Mutating an antibody Fv against a HEPN domain-containing protein

The target is a HEPN domain-containing protein from Pseudomonadota, whose residues appear without a prefix: MDEKNNHYKELMSRMNSAHDQQFYLEACWFAYTVLEDRLLSALRQSGGPTYANHRPIRMLGKKMQEIRQRKRNDALLAAYFDDPLMDRIHKWKEDRNDLTHAMADGTKTMAEVDKAAYLLSMSAKKLVKDVCAAARRLKKNREKA

The starting Fv has heavy (H:) and light (L:) chains, each numbered sequentially: VH: EVKLEESGGGLVQPGGSMKLSCAASGFTLSDYDIDWVRQSPEKGLEWVAEIESEFSNFAIHYAESVKGRFTVSRDDSKSSVYLQMNSLRAEDTGIYYCSGIYNTYWGQGTLVTVSA VL: QVVLTQSPGIMSASPGEKVTITCSASSSVKNVYWFQQKPGTSPKLWIYSTNRLDSGVPARFRGSGSGTSYSLTISRMEAEDAATYYCQQSESYPKTFGGGTKLEIK

A model of the two together, with the target as the first chain:
């Protein structure tokens, strides 16, 4: 089914285009969405996209928490979404949150916000590539249960 | 306050070896690419090597002129990046800078002189 | 390798004059970065991503360009602007710098 693959690839294309047009905050927004999408894919390949009570796992942080829990009993998930990769996602997510707070509470000037967004967008491009690869490898090695 | 500080430069004979250090403070070193850049009157600014951030799984790149002779490494627990230089040549003479956070910050530089 | 050619290599300008320094790339790049260096000091990032001033850079500076043609402009020369300016590309390995433009005050 190409529909899902086209969705996140379109988001990646928009992330790259936004970055190239110097819309760095927007690029980070697309990057965040790609991370959410790809972690949902990992959950689908490792027990399903919901909690045991069938409630959706909606927030990036909650998806990461659930992946960390499932890794304890899923060697393939643990191999591709290893602790270093999960830590990289967490750090990027926290840096993005910190920037949002800095914009809202005025601890950075708009020029400082622009530079921080540029740096965060640069990091996002690298991180998103690795997360997409990890999700793709997990799905490939699960193929069909 | 973000700071980068190079050390380890000095005089060395051709064919010799030298190890440069770049001590970082005020930021998380593993978050960012670190470049080594050298400067000489003859060549101006010349990129030497890069070790990329954790976001790029610490990938390493070298200028062709130093490949096989220079090795970049990092020790994030010591907040430091290193440049091991072997088989040094006269053309390696220059001021060596480390530069981080996408070249926003530069150290003061350390002079390397390769002379008989 | 992308070769960056700066022009002029050296120039003088009086206070209040408009200054333009150019950086020409041998093949298309997405962005150019500008560094200022004064004697005895390290390079300082001045303009990132073609046209964004780094923190603390005076508003009289402007970066522009695309493709293979880039420039740094000072709308009105000040004495403290006397320095050597380097352009850089960092999207293709090896990363490359221009040869520099030494800007002097008359």
């Amino acid at each position: 089914m190409d529909e899902k693959n086209n969705h996140y690839k379109e988001l990646m294309s928009r992330m790259n285009s936004a970055h190239d047009q110097q819309f760095y905050l927007e690029a980070c927004w697309f990057a965040y969405t790609v991370l959410e999408d790809r972690l949902l894919s990992a959950l689908r390949q490792s027990g399903g996209p919901t909690y045991a009570n069938h409630r959706p796992i909606r927030m990036l942080g909650k998806k990461m928490q659930e992946i960390r829990q499932r890794k304890r009993n899923d060697a393939l998930l643990a191999a591709y979404f290893d602790d270093p990769l999960m830590d990289r996602i967490h750090k990027w997510k926290e840096d993005r949150n910190d920037l949002t707070h800095a914009m809202a509470d005025g601890t950075k000037t708009m020029a400082e916000v622009d530079k921080a967004a540029y740096l965060l967008s640069m990091s996002a491009k690298k991180l998103v590539k690795d997360v997409c690869a990890a999700a793709r490898r997990l799905k490939k090695n699960r193929e069909k249960a | 306050e973000v700071k980068l500080e190079e050390s380890g430069g000095g005089l060395v004979q051709p064919g010799g070896s030298m190890k440069l250090s770049c001590a970082a403070s005020g930021f998380t070193l593993s978050d960012y690419d670190i470049d080594w850049v050298r400067q000489s009157p003859e060549k101006g600014l010349e990129w030497v090597a890069e070790i990329e951030s954790e976001f790029s799984n610490f990938a390493i790149h070298y200028a062709e002129s130093v490949k096989g002779r220079f090795t970049v490494s990092r020790d994030d627990s010591k907040s430091s990046v290193y440049l091991q230089m072997n088989s040094l040549r006269a053309e390696d003479t220059g001021i060596y800078y480390c530069s981080g956070i996408y070249n926003t910050y530069w150290g003061q530089g350390t002079l390397v002189t390769v002379s008989a | 390798q992308v070769v960056l050619t700066q022009s002029p290599g050296i120039m003088s300008a009086s206070p209040g004059e408009k200054v333009t320094i150019t950086c020409s790339a041998s093949s298309s790049v997405k962005n150019v970065y500008w560094f200022q260096q004064k004697p005895g000091t390290s390079p300082k990032l001045w303009i990132y991503s073609t046209n964004r001033l780094d923190s603390g850079v005076p508003a009289r500076f402007r970066g522009s360009g695309s493709g293979t043609s880039y420039s740094l402009t000072i709308s009105r020369m000040e004495a403290e602007d006397a320095a050597t300016y380097y352009c850089q590309q960092s999207e293709s390995y090896p990363k490359t710098f221009g040869g520099g433009t030494k800007l002097e005050i008359k």

All structures and outcomes here are computational predictions of the interface, not measurements.

Problem 1. H:p.Asn57Asp changes a CDR-H2 residue that only grazes Arg88. Does this variant show enhanced predicted affinity over the starting Fv?

Solution. No, predicted affinity is comparable, and the starting Fv remains the running best. H:Asp57 makes no lasting target contact, which probably explains why its charge matters little.

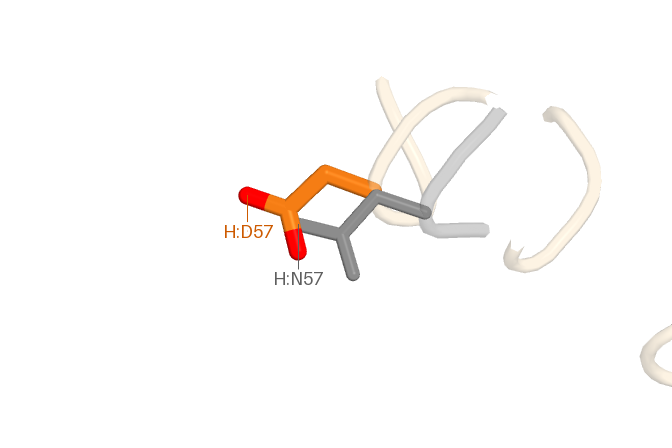
H:p.Asn57Asp is shown with the old side chain gray and the new orange; target residues, blue in close-ups, are too distant to appear. Each close-up shows one of several predicted models, with close polar atoms joined by dashes; only those that persist from model to model count as bonds in the text.

Problem 2. H:p.Phe55Ile now accompanies H:p.Asn57Asp. In CDR-H2, H:Phe55 makes a backbone hydrogen bond to Arg88 and lies against Arg88, Trp92, Ser123 and Leu127. Does the pair weaken or strengthen the modelled association?

Solution. It strengthens the modelled association, and both mutations carry forward. H:Ile55 trades packing against Arg88 for Lys91 and keeps the other contacts, while H:Asp57 meets Arg88. H:Asp33 loses its salt bridge to Lys126. Since H:p.Asn57Asp alone is neutral, isoleucine probably fits this partly hydrophobic patch better, though the two may cooperate.

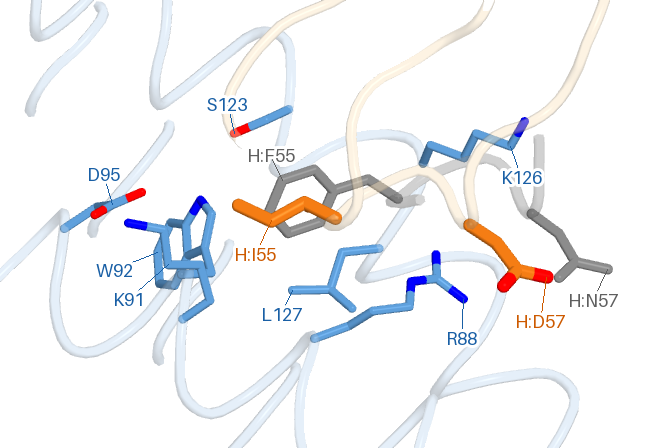
H:p.Phe55Ile and H:p.Asn57Asp appear with Arg88, Lys91, Trp92, Ser123 and Leu127.

Problem 3. H:p.Ile55Trp replaces that isoleucine, and H:p.Ser56Glu replaces its neighbour, which touches Lys126 and makes a backbone hydrogen bond to it. Does this pair tend to improve or spoil predicted binding?

Solution. It tends to spoil predicted binding. The binder shifts, H:Trp55 lies against Pro84 and Arg88, and H:Glu56 approaches Asp130. The H:Asp33 salt bridge returns, but light-chain contacts with Asp20, Gln22 and Tyr118 are lost. Excess bulk, charge repulsion or both may be responsible.

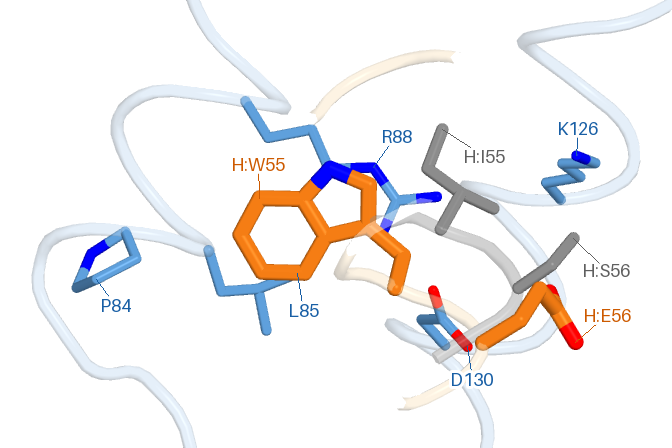
H:p.Ile55Trp and H:p.Ser56Glu appear with Pro84, Arg88 and Asp130, the old binder overlaid on the new pose.

Problem 4. H:p.Ile55Asp puts a carboxylate where isoleucine contacts Lys91, Trp92, Ser123 and Leu127. In predicted binding, is this an improvement or a regression?

Solution. A large predicted regression. No reliable binding arrangement emerges, plausibly because burying a charge beside tryptophan and leucine is costly.

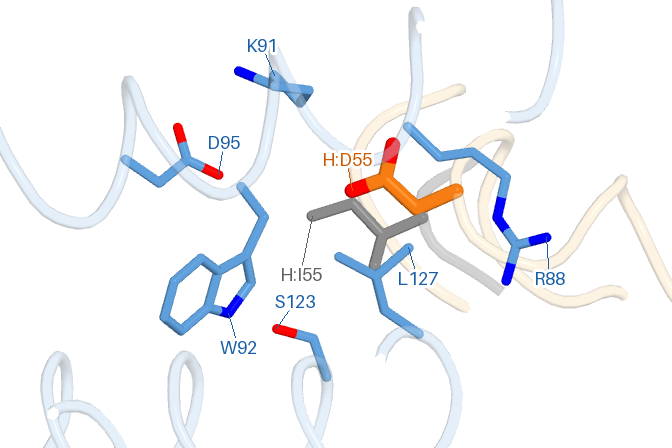
H:p.Ile55Asp is overlaid on the earlier pose beside Trp92 and Leu127.

Problem 5. H:p.Ser56Trp enlarges the small residue touching Lys126. How should this variant rank against the running best?

Solution. Far below it, in the prediction. The binder cannot be placed with confidence; the indole ring may simply need more room than this site offers.

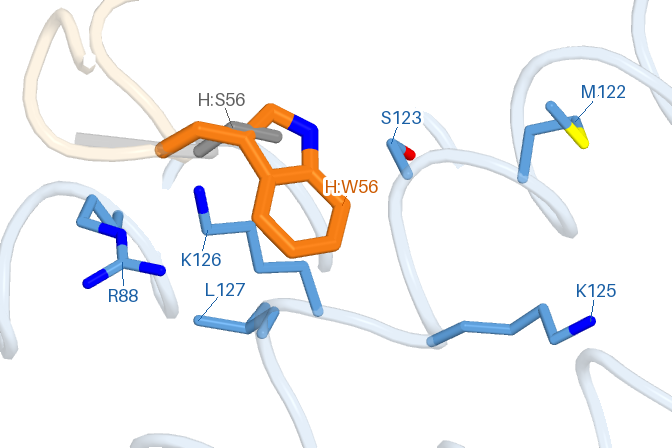
H:p.Ser56Trp is overlaid on the earlier pose beside Ser123 and Lys126.

Problem 6. L:p.Tyr48Ile replaces a framework tyrosine that rests against Lys115 and Tyr118 and hydrogen-bonds to the Lys115 backbone. How does it alter recognition of the target?

Solution. Predicted recognition worsens sharply, leaving no trustworthy pose. Isoleucine lacks both the flat ring and the hydroxyl, and either loss could loosen the hold on this helix.

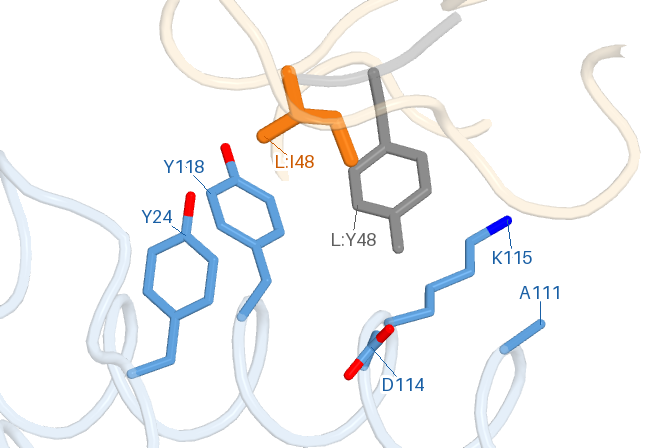
L:p.Tyr48Ile appears with Asp114, Lys115 and Tyr118.

Problem 7. H:p.Tyr102Val shrinks a CDR-H3 residue that leans on Leu119. Does this variant show enhanced predicted affinity over the running best?

Solution. Yes, predicted affinity is enhanced, and the mutation is kept. H:Val102 nestles against Lys115, Tyr118 and Leu119, and H:Tyr32 now reaches Leu119 too. A compact hydrophobic side chain seems to sit more snugly against the helix.

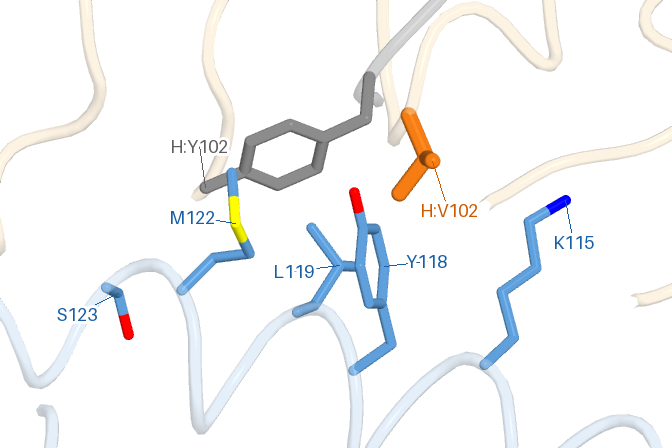
H:p.Tyr102Val appears with Lys115, Tyr118 and Leu119.

Problem 8. H:p.Ser56Asp replaces a serine that now only brushes Arg88, Ser123 and Lys126. Does it weaken or strengthen the modelled association?

Solution. It weakens the modelled association. H:Asp56 touches Lys126 without forming a salt bridge, and H:Tyr32 loses Leu119. Together with the glutamate and tryptophan designs, this suggests a preference for a small, neutral residue.

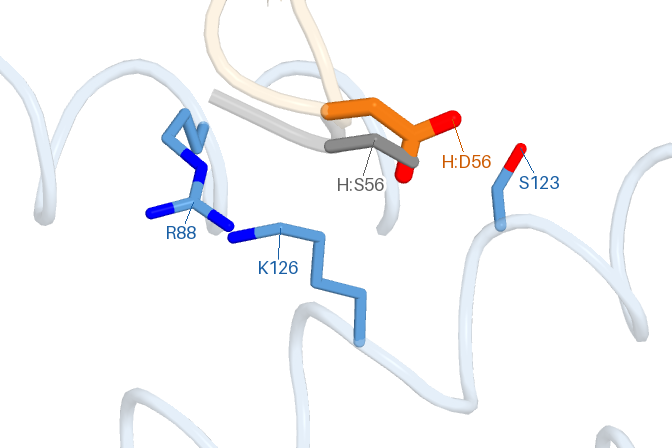
H:p.Ser56Asp appears with Arg88, Ser123 and Lys126.

Problem 9. H:p.Tyr32Arg replaces the CDR-H1 ring resting on Leu119. Does it tend to improve or spoil predicted binding?

Solution. It seems to do neither in the prediction, so tyrosine stays. H:Arg32 scarcely reaches Leu119, suggesting that this contact contributes little.

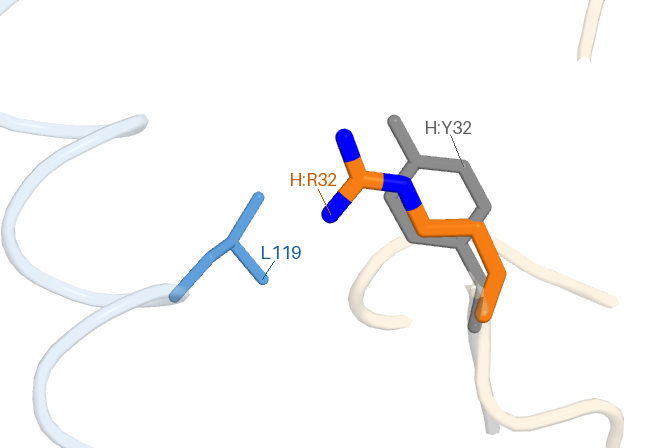
H:p.Tyr32Arg appears with Leu119.

Problem 10. L:p.Tyr48Lys removes the ring against Lys115 and Tyr118, while L:p.Arg52Tyr replaces a CDR-L2 residue hydrogen-bonded to the Gln22 backbone. Is the pair an improvement or a regression?

Solution. A large regression in predicted binding, with no dependable pose. Lysine could repel Lys115, and tyrosine may not preserve the Gln22 bond. The effects cannot be separated, although L:Tyr48 has already proved sensitive alone.

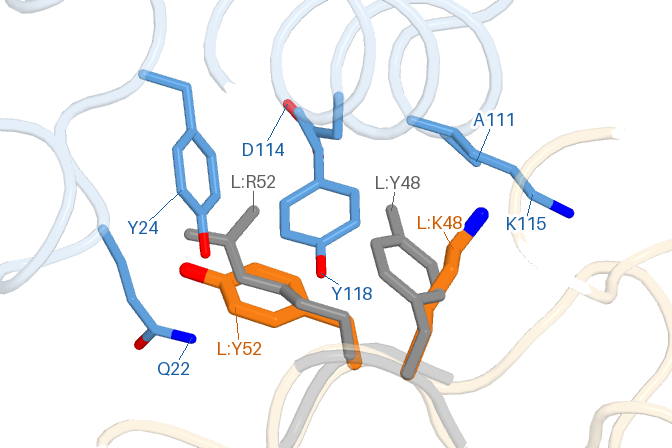
L:p.Tyr48Lys and L:p.Arg52Tyr are overlaid on the earlier pose beside Gln22, Lys115 and Tyr118.

Problem 11. H:p.Asp31Asn neutralises a CDR-H1 residue salt-bridged to Lys91. L:p.Tyr33Trp replaces a CDR-L1 tyrosine that touches and hydrogen-bonds to Tyr118. How should this design rank?

Solution. Below the running best in predicted binding. H:Asn31 contacts Lys91 through packing and a hydrogen bond, while L:Trp33 touches Tyr118 without bonding to it. L:Tyr48 loses Tyr118 but bonds to Asp114, and L:Glu91 gains Met122. Disturbance around Tyr118 is a plausible cause, though the lost salt bridge may contribute.

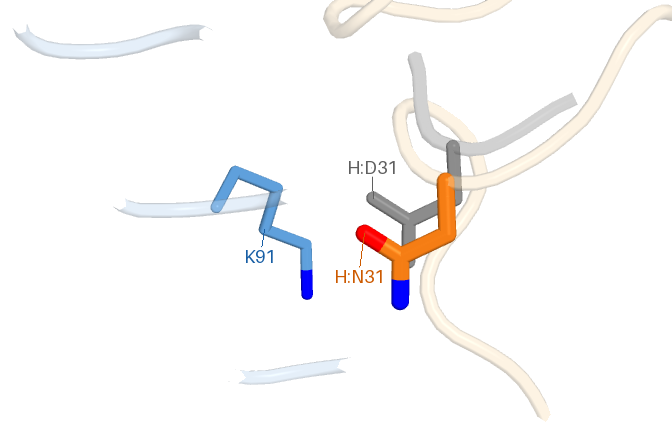
H:p.Asp31Asn appears with Lys91.

Problem 12. H:p.Asp31Asn again replaces the salt-bridge partner of Lys91, now alongside H:p.Asp33Glu, at a CDR-H1 position with no stable target contact. How does the pair alter recognition?

Solution. Predicted recognition improves, and both mutations join the running best. H:Asn31 rests against Lys91, while H:Glu33 merely skims Leu119. Elsewhere, H:Ser56 and H:Ala59 meet Lys126, and L:Glu91 hydrogen-bonds to His19. The mutated residues' own contacts do not explain the gain, which may reflect subtle resettling of the loops.

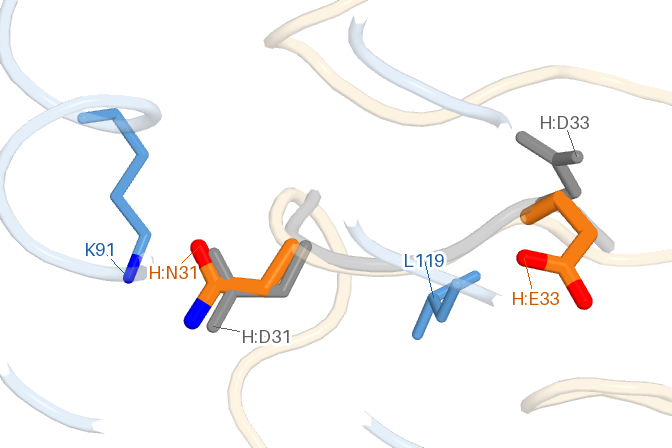
H:p.Asp31Asn and H:p.Asp33Glu appear with Lys91 and Leu119.

Problem 13. H:p.Asp57Lys reverses a charge that now pairs with Arg88 and lies near Asp130. L:p.Tyr33Ser removes the phenol engaging Tyr118. Does this variant show enhanced predicted affinity?

Solution. No, predicted affinity is greatly diminished. H:Lys57 lies against the positive Arg88 and Lys126, and L:Ser33 has no lasting contact. H:Tyr32, H:Ala59 and L:Glu91 also lose contacts. Repulsion and a gap beside Tyr118 could both contribute.

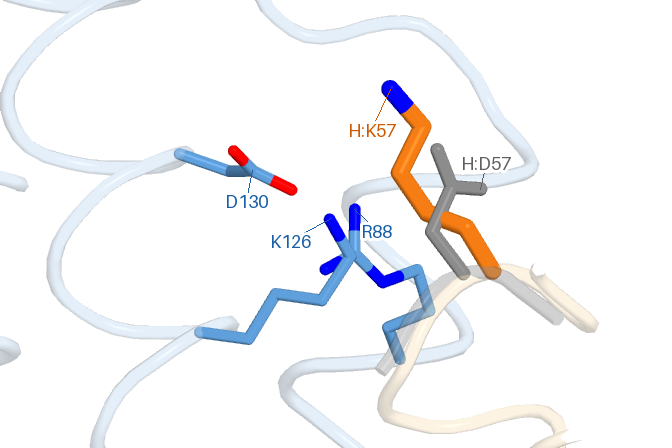
H:p.Asp57Lys appears with Arg88, Lys126 and Asp130.

Problem 14. H:p.Ile55Asp is applied to the current running best, where isoleucine still contacts Lys91, Trp92, Ser123 and Leu127. Does it weaken or strengthen the modelled association?

Solution. It severely weakens the modelled association, again leaving no credible pose. The intervening mutations apparently do not relieve the need for a nonpolar residue here.

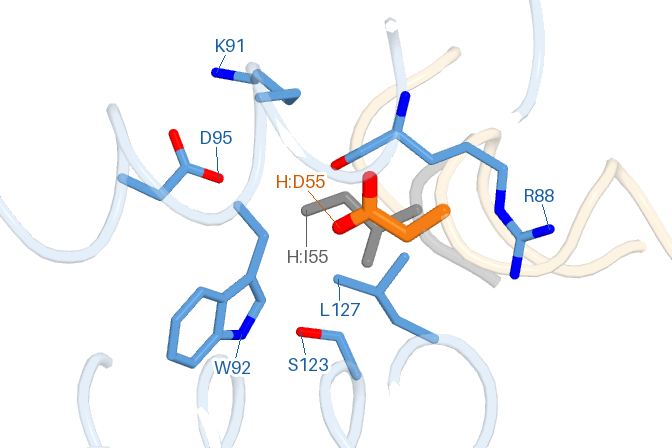
H:p.Ile55Asp is overlaid on the earlier pose beside Lys91, Trp92 and Leu127.

Problem 15. H:p.Val102Leu lengthens the residue against Lys115, Tyr118 and Leu119. L:p.Glu91Trp replaces a CDR-L3 glutamate that salt-bridges Lys125, hydrogen-bonds to His19 and Tyr118, and touches Tyr118 and Met122. Does the pair tend to improve or spoil predicted binding?

Solution. It tends to spoil predicted binding. H:Leu102 keeps Lys115 and Tyr118 but loses Leu119, and L:Trp91 only grazes Lys125. These losses probably outweigh a new salt bridge between L:Arg52 and Asp114.

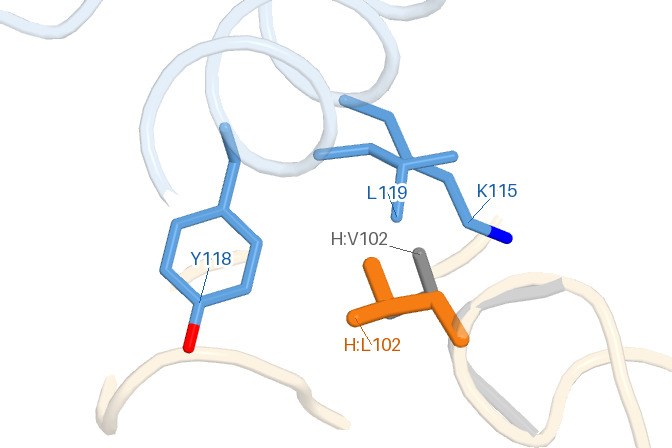
H:p.Val102Leu appears with Lys115, Tyr118 and Leu119.

Problem 16. H:p.Ile55Val trims the side chain against Trp92 and Leu127, while L:p.Arg52Asp replaces the arginine bonded to the Gln22 backbone. Is this an improvement or a regression?

Solution. A large regression in predicted binding, with the binder's placement uncertain. Valine may underfill the patch, and aspartate's side chain cannot donate arginine's hydrogen bond, but neither mutation is tested alone.

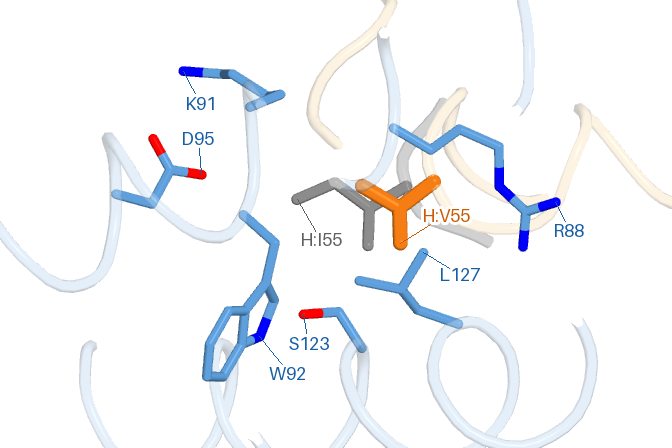
H:p.Ile55Val is overlaid on the earlier pose beside Trp92 and Leu127.

Problem 17. H:p.Ile55Asn makes the residue against Trp92 and Leu127 polar, and H:p.Asp57Ser removes the carboxylate paired with Arg88. How should this design rank?

Solution. Far below the running best in predicted binding. The binder shifts, with H:Asn55 hydrogen-bonding to Arg88 and touching Arg88 and Lys126, while H:Ser57 makes no stable contact. H:Ile101 gains Leu119, but H:Tyr32, H:Ser56 and H:Ala59 lose their packing. Losing both the hydrophobic anchor and the salt bridge probably unseats the loop.

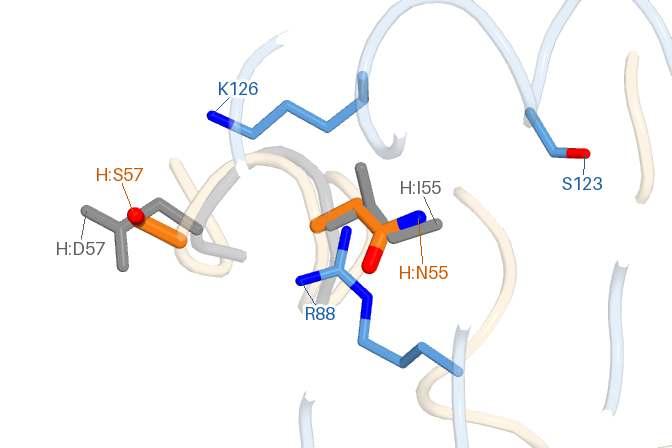
H:p.Ile55Asn and H:p.Asp57Ser appear with Arg88, Ser123 and Lys126, the old binder overlaid on the new pose.

The best design overall comes from Problem 12 and carries H:p.Asp31Asn, H:p.Asp33Glu, H:p.Phe55Ile, H:p.Asn57Asp and H:p.Tyr102Val. Its interface is confidently modelled, and its predicted binding is far better than that of the starting Fv.

Its sequence is: VH: EVKLEESGGGLVQPGGSMKLSCAASGFTLSNYEIDWVRQSPEKGLEWVAEIESEISDFAIHYAESVKGRFTVSRDDSKSSVYLQMNSLRAEDTGIYYCSGIVNTYWGQGTLVTVSA VL: QVVLTQSPGIMSASPGEKVTITCSASSSVKNVYWFQQKPGTSPKLWIYSTNRLDSGVPARFRGSGSGTSYSLTISRMEAEDAATYYCQQSESYPKTFGGGTKLEIK

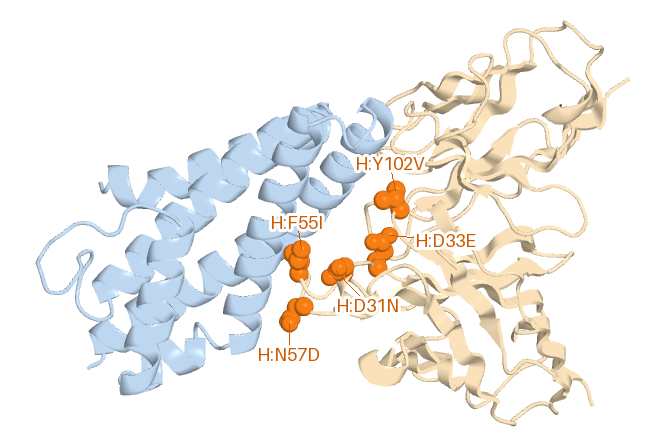
The final complex shows the target pale blue, the binder pale orange and the mutated side chains as orange spheres.

Against this target, the predictions favor compact hydrophobic residues at two sites: H:Ile55 against Lys91, Trp92, Ser123 and Leu127, and H:Val102 against Lys115, Tyr118 and Leu119. They also favor the aromatic L:Tyr48 beside Lys115 and Tyr118, and the small, neutral H:Ser56 beside Lys126.

On evidence from paired mutations only, they favor the acids H:Asp57 and L:Glu91 opposite Arg88 and Lys125, the hydrogen-bonding L:Tyr33 and L:Arg52 opposite Tyr118 and Gln22, and H:Asn31 together with H:Glu33. They argue against polar or oversized replacements for H:Ile55, added bulk or negative charge at H:Ser56, and giving up the light-chain contacts around Tyr118.